# Side-chain swaps in a nanobody against archaeal elongation factor 1-beta

A surface that mixes acidic and hydrophobic side chains poses two chemical problems at once: a binder must cover the nonpolar groups, yet leave nearby carboxylates with water or polar partners. The site considered here, on elongation factor 1-beta from a Euryarchaeota archaeon, spreads such a mixture over loops, strands and part of a helix.

Target sequence: MGSVAVTFRVMPDDPETDLERLKSRIRERLTGSLRDLREQPVAFGLTAILAVALVSDAEGGSDRLEETLAAIPGVGSVETIDVTLV

Starting nanobody: EVQLVESGGGLVQPGGSLTLSCAASGFTVSNYLSAWYRQAPGKKRELVAGIYGSDSLRYMDSVKGRFTISRDNAKNSVYLQMNSLRAEDTAVYYCATMILLRGGGRRVNIELWGQGTLVTVSS

The two are predicted to dock like this:
């Protein structure tokens, strides 16, 4: 049973998105999996949220978390930018 | 092949107007974030105006009320209407779009930029 540290870049769909509320929703939805959460200024006047989560590679966990993050209101896109076996 | 091509720049007197156009090919602008940036010689490139997938708009403070960004889906184009132009608006203006691509089993956002169009505001 292997674990993977996955870094997601969560892009809001609006420059006026309440980032603190968005981060709070990410913490709620990734309960137990989330290990780090940071802001990253990006182009187009947006600030992305970088979320690091531990997932099981045997259960399609990265895809499941991606879908969970994309369903949060105010999210425009979710990128997987790093995957590391742990 | 995806491309953005800017046009409409030129020399204009203070107080004048210009309309910049950004034609997209190889993708549809209606579903992506688009923006106009500008860069004066020796200065950092700065965001002038943005139009988002939700049709929300953003402007830098110094251009609010003077510039209007818009999108025409039938022409697959983004525009910047510039009114009441000032000398400090002199710059190369770039159209930019963020598109979501899938490659190698990953979803990634890619910034696509045009080559720029020069606007000179001088008497």

Every structure and outcome below is computed, and none is measured. Residues are numbered sequentially along each chain, not by an antibody convention. Swaps are always in the nanobody, and each variant is built on and compared with the best design so far.

## 1. Tyr52→Arg

Tyr52, in CDR2, lies against target Pro15, Phe44 and Leu46 and hydrogen-bonds to the Phe44 backbone. Arginine brings a large predicted loss. No reliable pose emerges, but a flexible, charged chain is probably a poor substitute for a ring among these nonpolar groups.

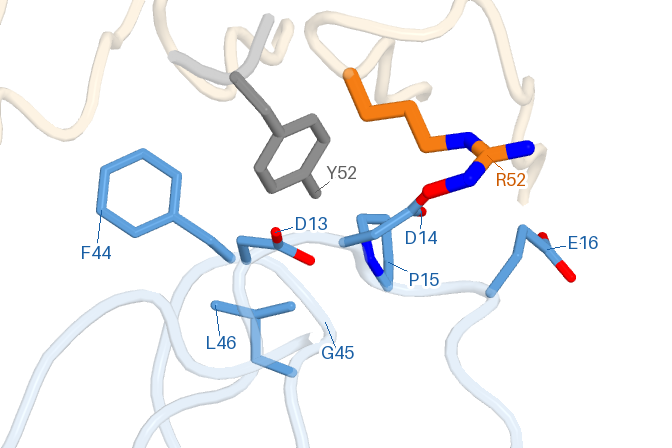
Tyr52→Arg, with the old side chain gray, the new one orange and target residues, including Pro15, Phe44 and Leu46, blue. Each close-up shows one of several predicted models, with close polar atoms joined by dashes; only those that persist from model to model count as bonds in the text.

## 2. Tyr52→Phe + Met98→Ile

Tyr52 loses its hydrogen-bonding hydroxyl, while CDR3 Met98, which touches target Met11 and Phe44, becomes a branched residue. The variant scores far below the starting design and cannot be placed with confidence. Either the missing hydroxyl or the altered packing could be responsible.

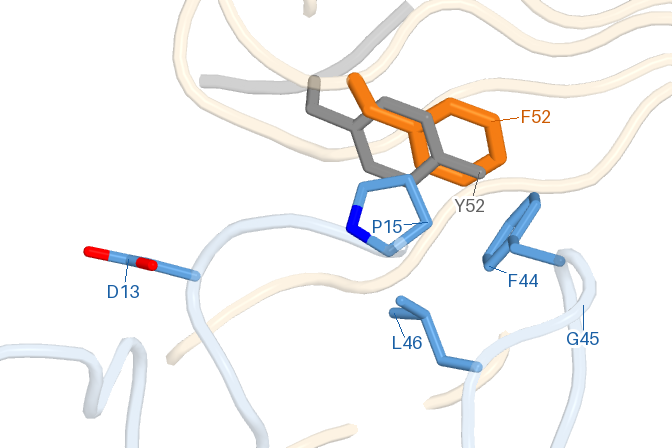
Tyr52→Phe beside target Pro15, Phe44 and Leu46.

## 3. Arg58→Leu

Arg58 of CDR2 rests on target Pro15 and Gly45 and donates a hydrogen bond to the Gly45 backbone. The swap yields a predicted gain and is carried forward.

Leu58 keeps only the Pro15 contact, where a nonpolar chain plausibly suits the proline ring. Elsewhere, nanobody Arg106 now meets target Thr80 and nanobody Glu111 meets target Phe44, so a small shift of the interface may contribute.

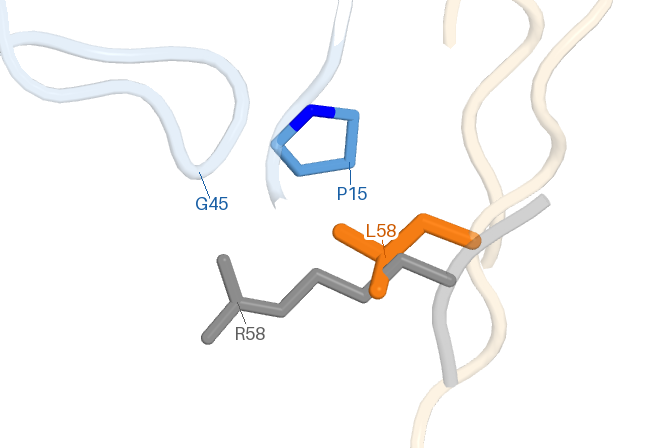
Arg58→Leu with target Pro15 and Gly45.

## 4. Tyr52→Glu + Arg102→Tyr

In the Leu58 design, Tyr52 touches target Pro15 and Leu46 and still bonds to the Phe44 backbone. CDR3 Arg102 forms a salt bridge with target Asp63. Replacing both causes a large predicted loss, with no dependable pose. A carboxylate in nonpolar surroundings may be costly, as may the removal of the salt bridge.

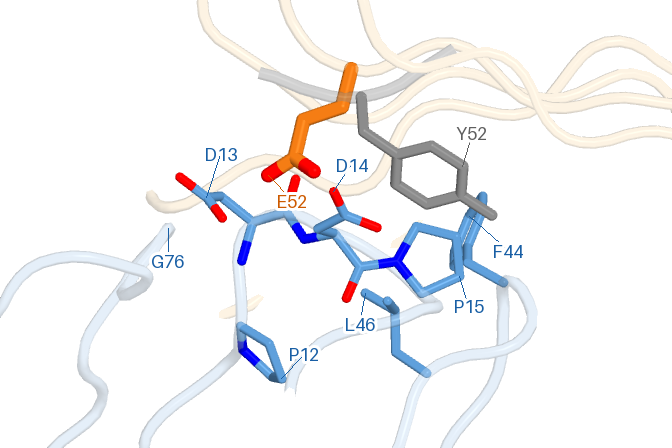
Tyr52→Glu, overlaid on the earlier pose, near target Pro15, Phe44 and Leu46.

## 5. Tyr52→Phe + Val108→Tyr

Tyr52 gives up the hydroxyl that reaches the target Phe44 backbone, and CDR3 Val108, which only grazes target Glu79, becomes a bulky aromatic. The pair scores far below the best design so far. The binding geometry is uncertain, and this variant alone cannot separate the two effects.

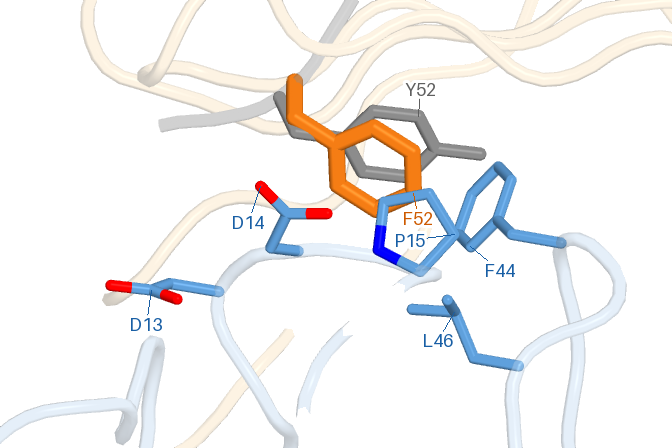
Tyr52→Phe among target Asp13, Asp14, Pro15, Phe44 and Leu46.

## 6. Tyr52→Phe

This swap keeps the ring that lies against target Pro15 and Leu46 and removes only the hydroxyl bonded to the Phe44 backbone. The predicted loss is large, and no credible pose remains. That hydrogen bond therefore appears to be an anchor. Its removal could by itself account for variants 2 and 5, which thus say little about their other swaps.

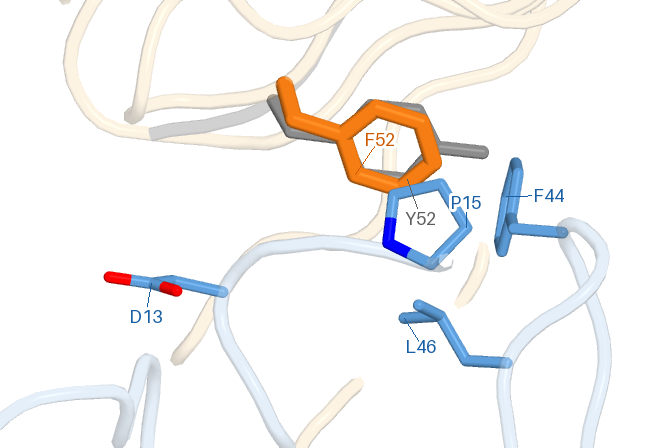
Tyr52→Phe with target Asp13, Pro15, Phe44 and Leu46.

## 7. Asn109→Gln

Asn109 in CDR3 hydrogen-bonds to Ser77 and Glu79 on a target strand. It also packs against Glu79 and bonds to it through its own backbone. Glutamine scores far below asparagine, leaving the complex poorly defined. Since both carry an amide, the likely problem is reach: an extra methylene would push the group past its partners.

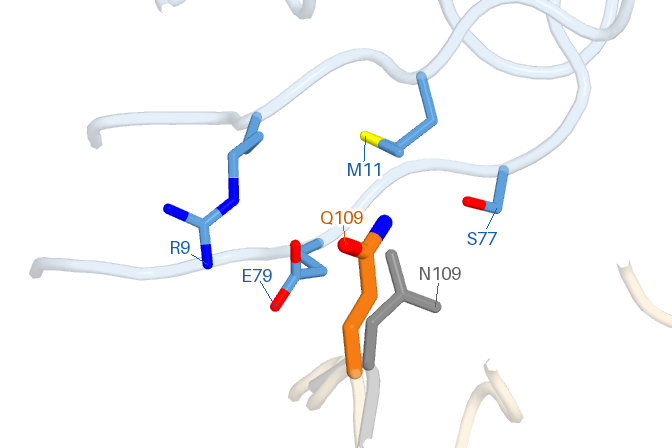
Asn109→Gln, laid onto the earlier pose, beside target Ser77 and Glu79.

## 8. Met98→Phe + Val108→Asn

Met98 nestles against target Met11 and Phe44, whereas Val108 makes only glancing contact with target Glu79. Together the swaps produce a large predicted loss and no trustworthy pose. A rigid ring may not fit where methionine bends, or asparagine may alter the CDR3 conformation.

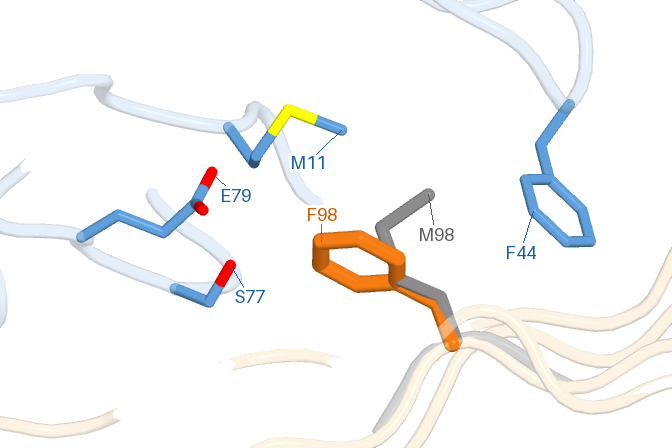
Met98→Phe, superposed on the earlier pose, near target Met11 and Phe44.

## 9. Ser56→Arg

Ser56 of CDR2 hydrogen-bonds to target Asp14. The arginine variant scores below the best design so far, although Arg56 lies along target Asp14 and Glu16 and forms salt bridges with both. The contacts do not explain the loss. Possibly, ordering and desolvating the long side chain costs more than the ion pairs return.

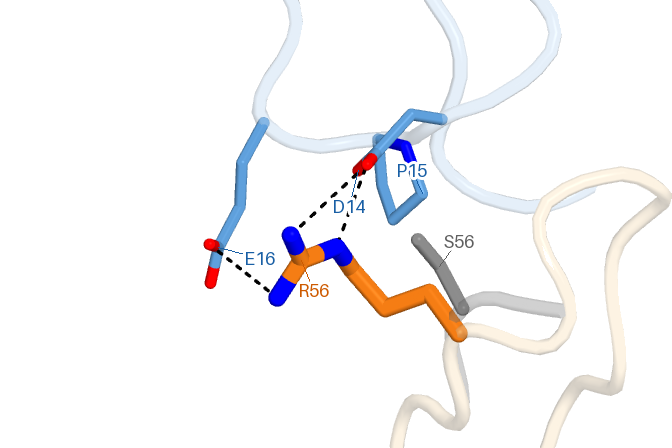
Ser56→Arg with target Asp14, Pro15 and Glu16.

## 10. Leu33→Phe

Leu33, in CDR1, is one of the side chains surrounding target Phe44. Enlarging it leads to a large predicted loss, with no convincing placement of the nanobody. The added ring probably crowds the space that the target's own ring occupies.

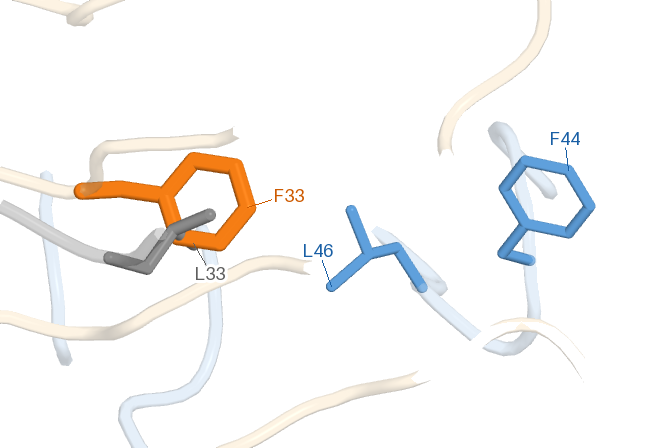
Leu33→Phe next to target Phe44 and Leu46.

## 11. Arg107→Tyr

CDR3 Arg107 forms a salt bridge with Glu66 on the target helix and pairs backbone to backbone with target Thr80. Tyrosine scores far below arginine and gives no reliable pose. It cannot supply the charge, and its ring may also fit poorly beside the helix.

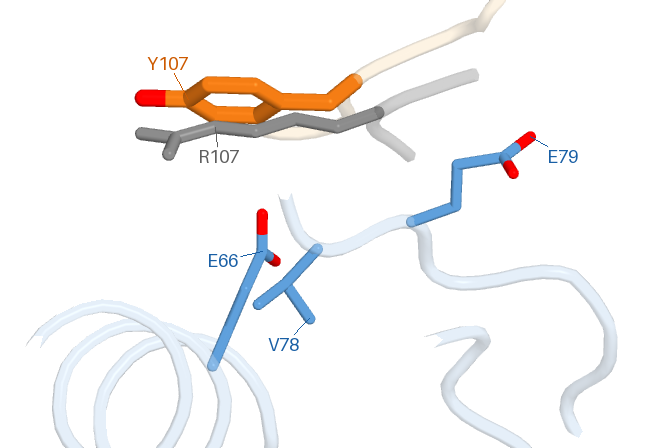
Arg107→Tyr, overlaid on the earlier pose, with target Glu66, Val78 and Glu79.

## 12. Tyr52→Leu + Arg102→Ser

These swaps replace the tyrosine that contacts target Pro15, Leu46 and the Phe44 backbone, and the arginine paired with target Asp63. A large predicted loss follows, with the pose unresolved. Like phenylalanine, leucine lacks the hydroxyl, which may be explanation enough. The effect of Ser102 is not isolated.

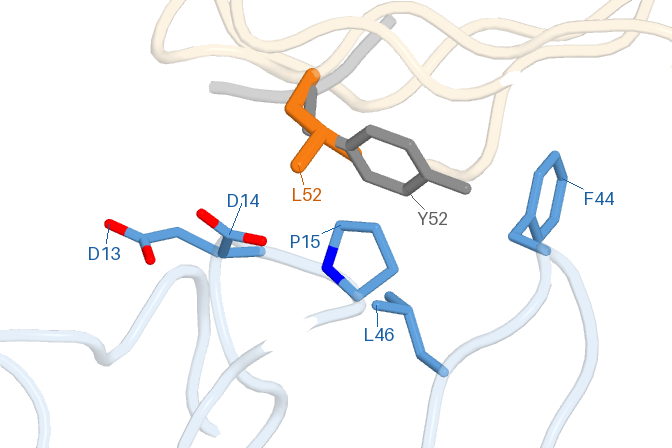
Tyr52→Leu, laid onto the earlier pose, near target Pro15, Phe44 and Leu46.

## 13. Gly53→Leu

Gly53, in CDR2, has no side chain and scarcely reaches target Asp13. Leucine scores above it and joins Leu58 in the best design so far.

Leu53 packs against target Asp13 and Gly76, and the neighbouring nanobody Ser54 gains packing and a hydrogen bond with target Asp14. The new side chain probably fills unused space and may steady CDR2 against the acidic loop.

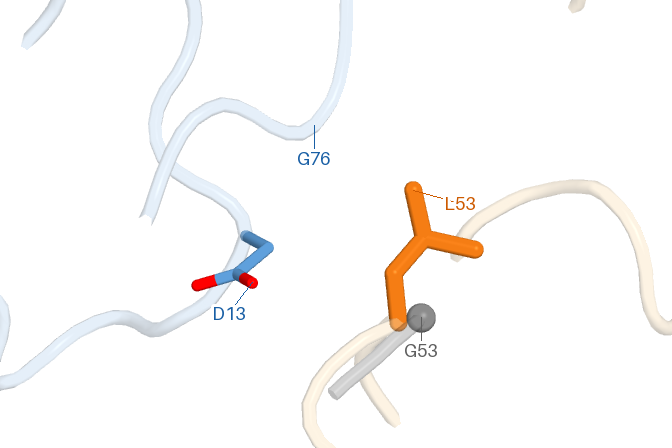
Gly53→Leu with target Asp13 and Gly76.

## 14. Arg107→Gly

Arg107 now leans on target Glu66 and retains its backbone hydrogen bond with target Thr80. Removing the side chain gives a predicted loss. Gly107 only brushes target Glu66, Glu79 and Thr80, and the backbone bond is gone, suggesting that a more flexible CDR3 sits less securely on the strand.

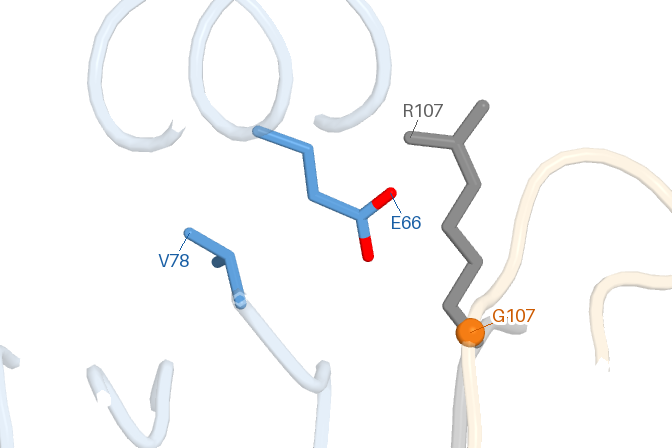
Arg107→Gly beside target Glu66 and Val78.

## 15. Ser54→Ile + Ser56→Ile

Both CDR2 serines face the acidic loop. Ser54 packs against and hydrogen-bonds to target Asp14 and the Asp13 backbone, while Ser56 bonds to Asp14. The double swap scores far below the best design so far and has no well-defined pose. Isoleucines would probably crowd the carboxylate while depriving it of hydroxyl partners.

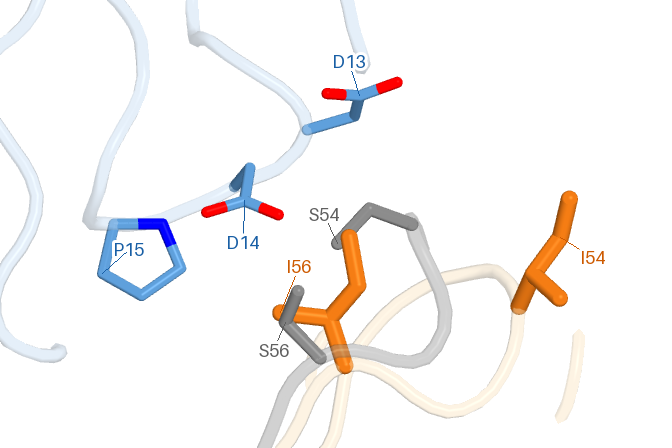
Ser54→Ile + Ser56→Ile, superposed on the earlier pose, with target Asp13, Asp14 and Pro15.

## 16. Arg107→Tyr + Val108→Ile

Arg107 contacts target Glu66 and the Thr80 backbone, and Val108 lightly touches target Glu79. The outcome is a large predicted loss. Tyr107 keeps the backbone bond but loses Glu66, while Ile108 remains as marginal as valine. Taken with variant 11, this suggests that backbone pairing is not enough at position 107, although Ile108 may add to the cost.

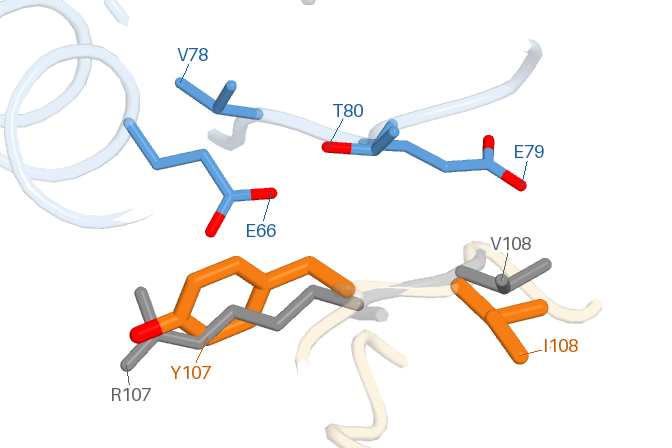
Arg107→Tyr + Val108→Ile near target Glu66, Glu79 and Thr80.

## 17. Val108→Thr

Val108, in faint contact with target Glu79, exchanges a methyl group for a hydroxyl. The variant scores far below the best design so far.

Thr108 touches the target just as faintly, so local contacts offer no explanation. Farther away, packing is lost between nanobody Tyr37 and target Phe44, and between nanobody Leu53 and target Gly76. Valine may support a CDR3 shape that seats the whole nanobody.

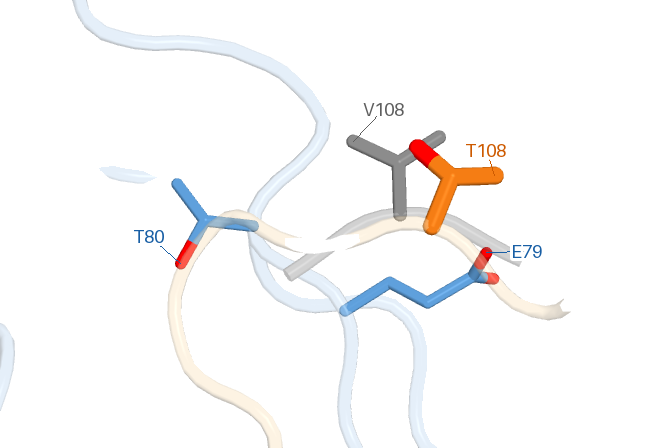
Val108→Thr with target Glu79 and Thr80.

## 18. Ser54→Ala

Ser54 lies against target Asp13 and Asp14, hydrogen-bonding to the backbone of the first and the side chain of the second. Deleting its hydroxyl results in a predicted loss. Ala54 merely skims Asp13, and nanobody Tyr37 again loses its packing against target Phe44. The hydroxyl seems to hold CDR2 close enough for the other contacts to form.

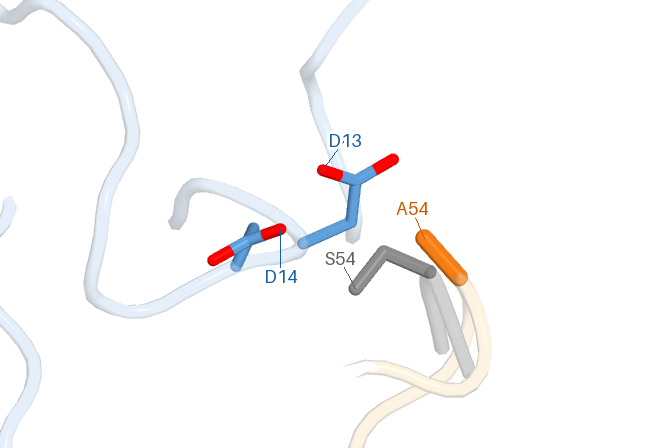
Ser54→Ala beside target Asp13 and Asp14.

## 19. Asp55→Gly + Leu58→Arg

In CDR2, Asp55 has no persistent target contact, and Leu58, which here reverts to its starting identity, rests on target Pro15. The pair brings a predicted gain, and both swaps are kept.

Arg58 retains Pro15 and adds a salt bridge with target Glu16. Gly55 makes no lasting contact, but nanobody Leu53 gains a backbone-to-backbone hydrogen bond with target Asp13. Glycine may relieve repulsion from the acidic loop or let CDR2 turn differently. Because leucine scores above arginine in variant 3, the preference at position 58 may depend on its neighbours, though neither swap is isolated here.

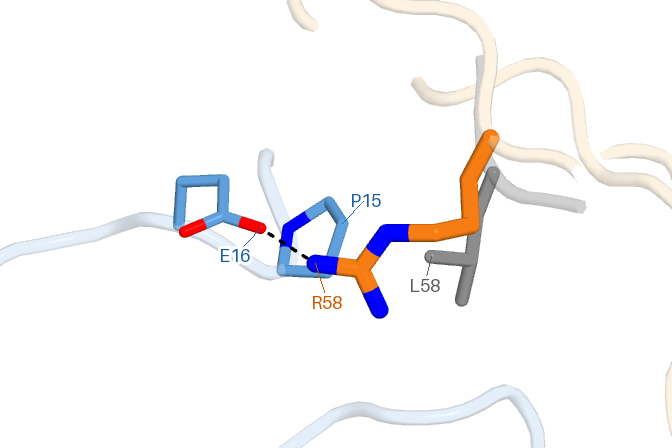
Leu58→Arg with target Pro15 and Glu16.

## The best design and what the target favors

Variant 19 is the best design overall. It differs from the start by Gly53→Leu + Asp55→Gly, scores far above it and has a confidently predicted interface.

Final nanobody: EVQLVESGGGLVQPGGSLTLSCAASGFTVSNYLSAWYRQAPGKKRELVAGIYLSGSLRYMDSVKGRFTISRDNAKNSVYLQMNSLRAEDTAVYYCATMILLRGGGRRVNIELWGQGTLVTVSS

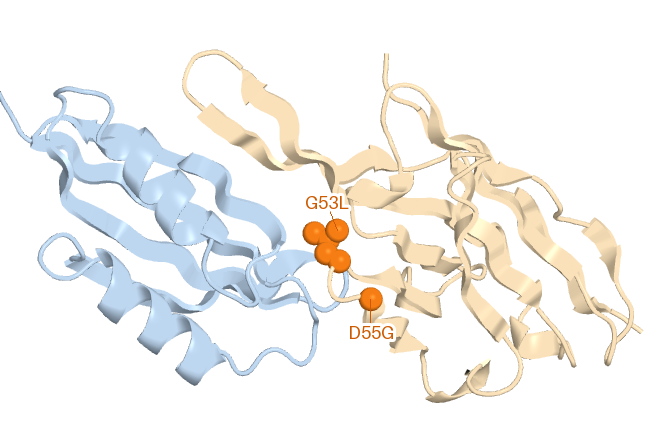
The final complex, with the target pale blue, the nanobody pale orange and side chains that differ from the start as orange spheres.

The predictions favor a close-fitting, mostly nonpolar pocket for target Phe44, lined by nanobody Leu33, Ala35, Tyr37, Leu47, Ala96, Met98 and Glu111. Nanobody Tyr37 and Tyr52 hydrogen-bond to the backbone of that same residue. Position 52 calls for tyrosine, hydroxyl included.

Along the target's acidic loop, from Asp13 to Glu16, the favored CDR2 has leucine at 53 for packing and small hydrogen-bonding serines at 54 and 56. Either leucine or arginine at 58 can cover target Pro15, and the best design pairs arginine with Gly55. On the strand and helix, the predictions favor a short amide at nanobody position 109 for target Ser77 and Glu79, arginine at 107 for target Glu66, and valine between them despite its minimal contact.

The swaps to avoid, by these predictions, are those that remove the hydroxyl at 52 or 54, put a ring at 33 or 107, strip the side chain from 107, lengthen 109 or make 108 polar. Charge complementarity alone is an unreliable guide at this site: at position 56, a serine hydrogen bond is favored over arginine's salt bridges.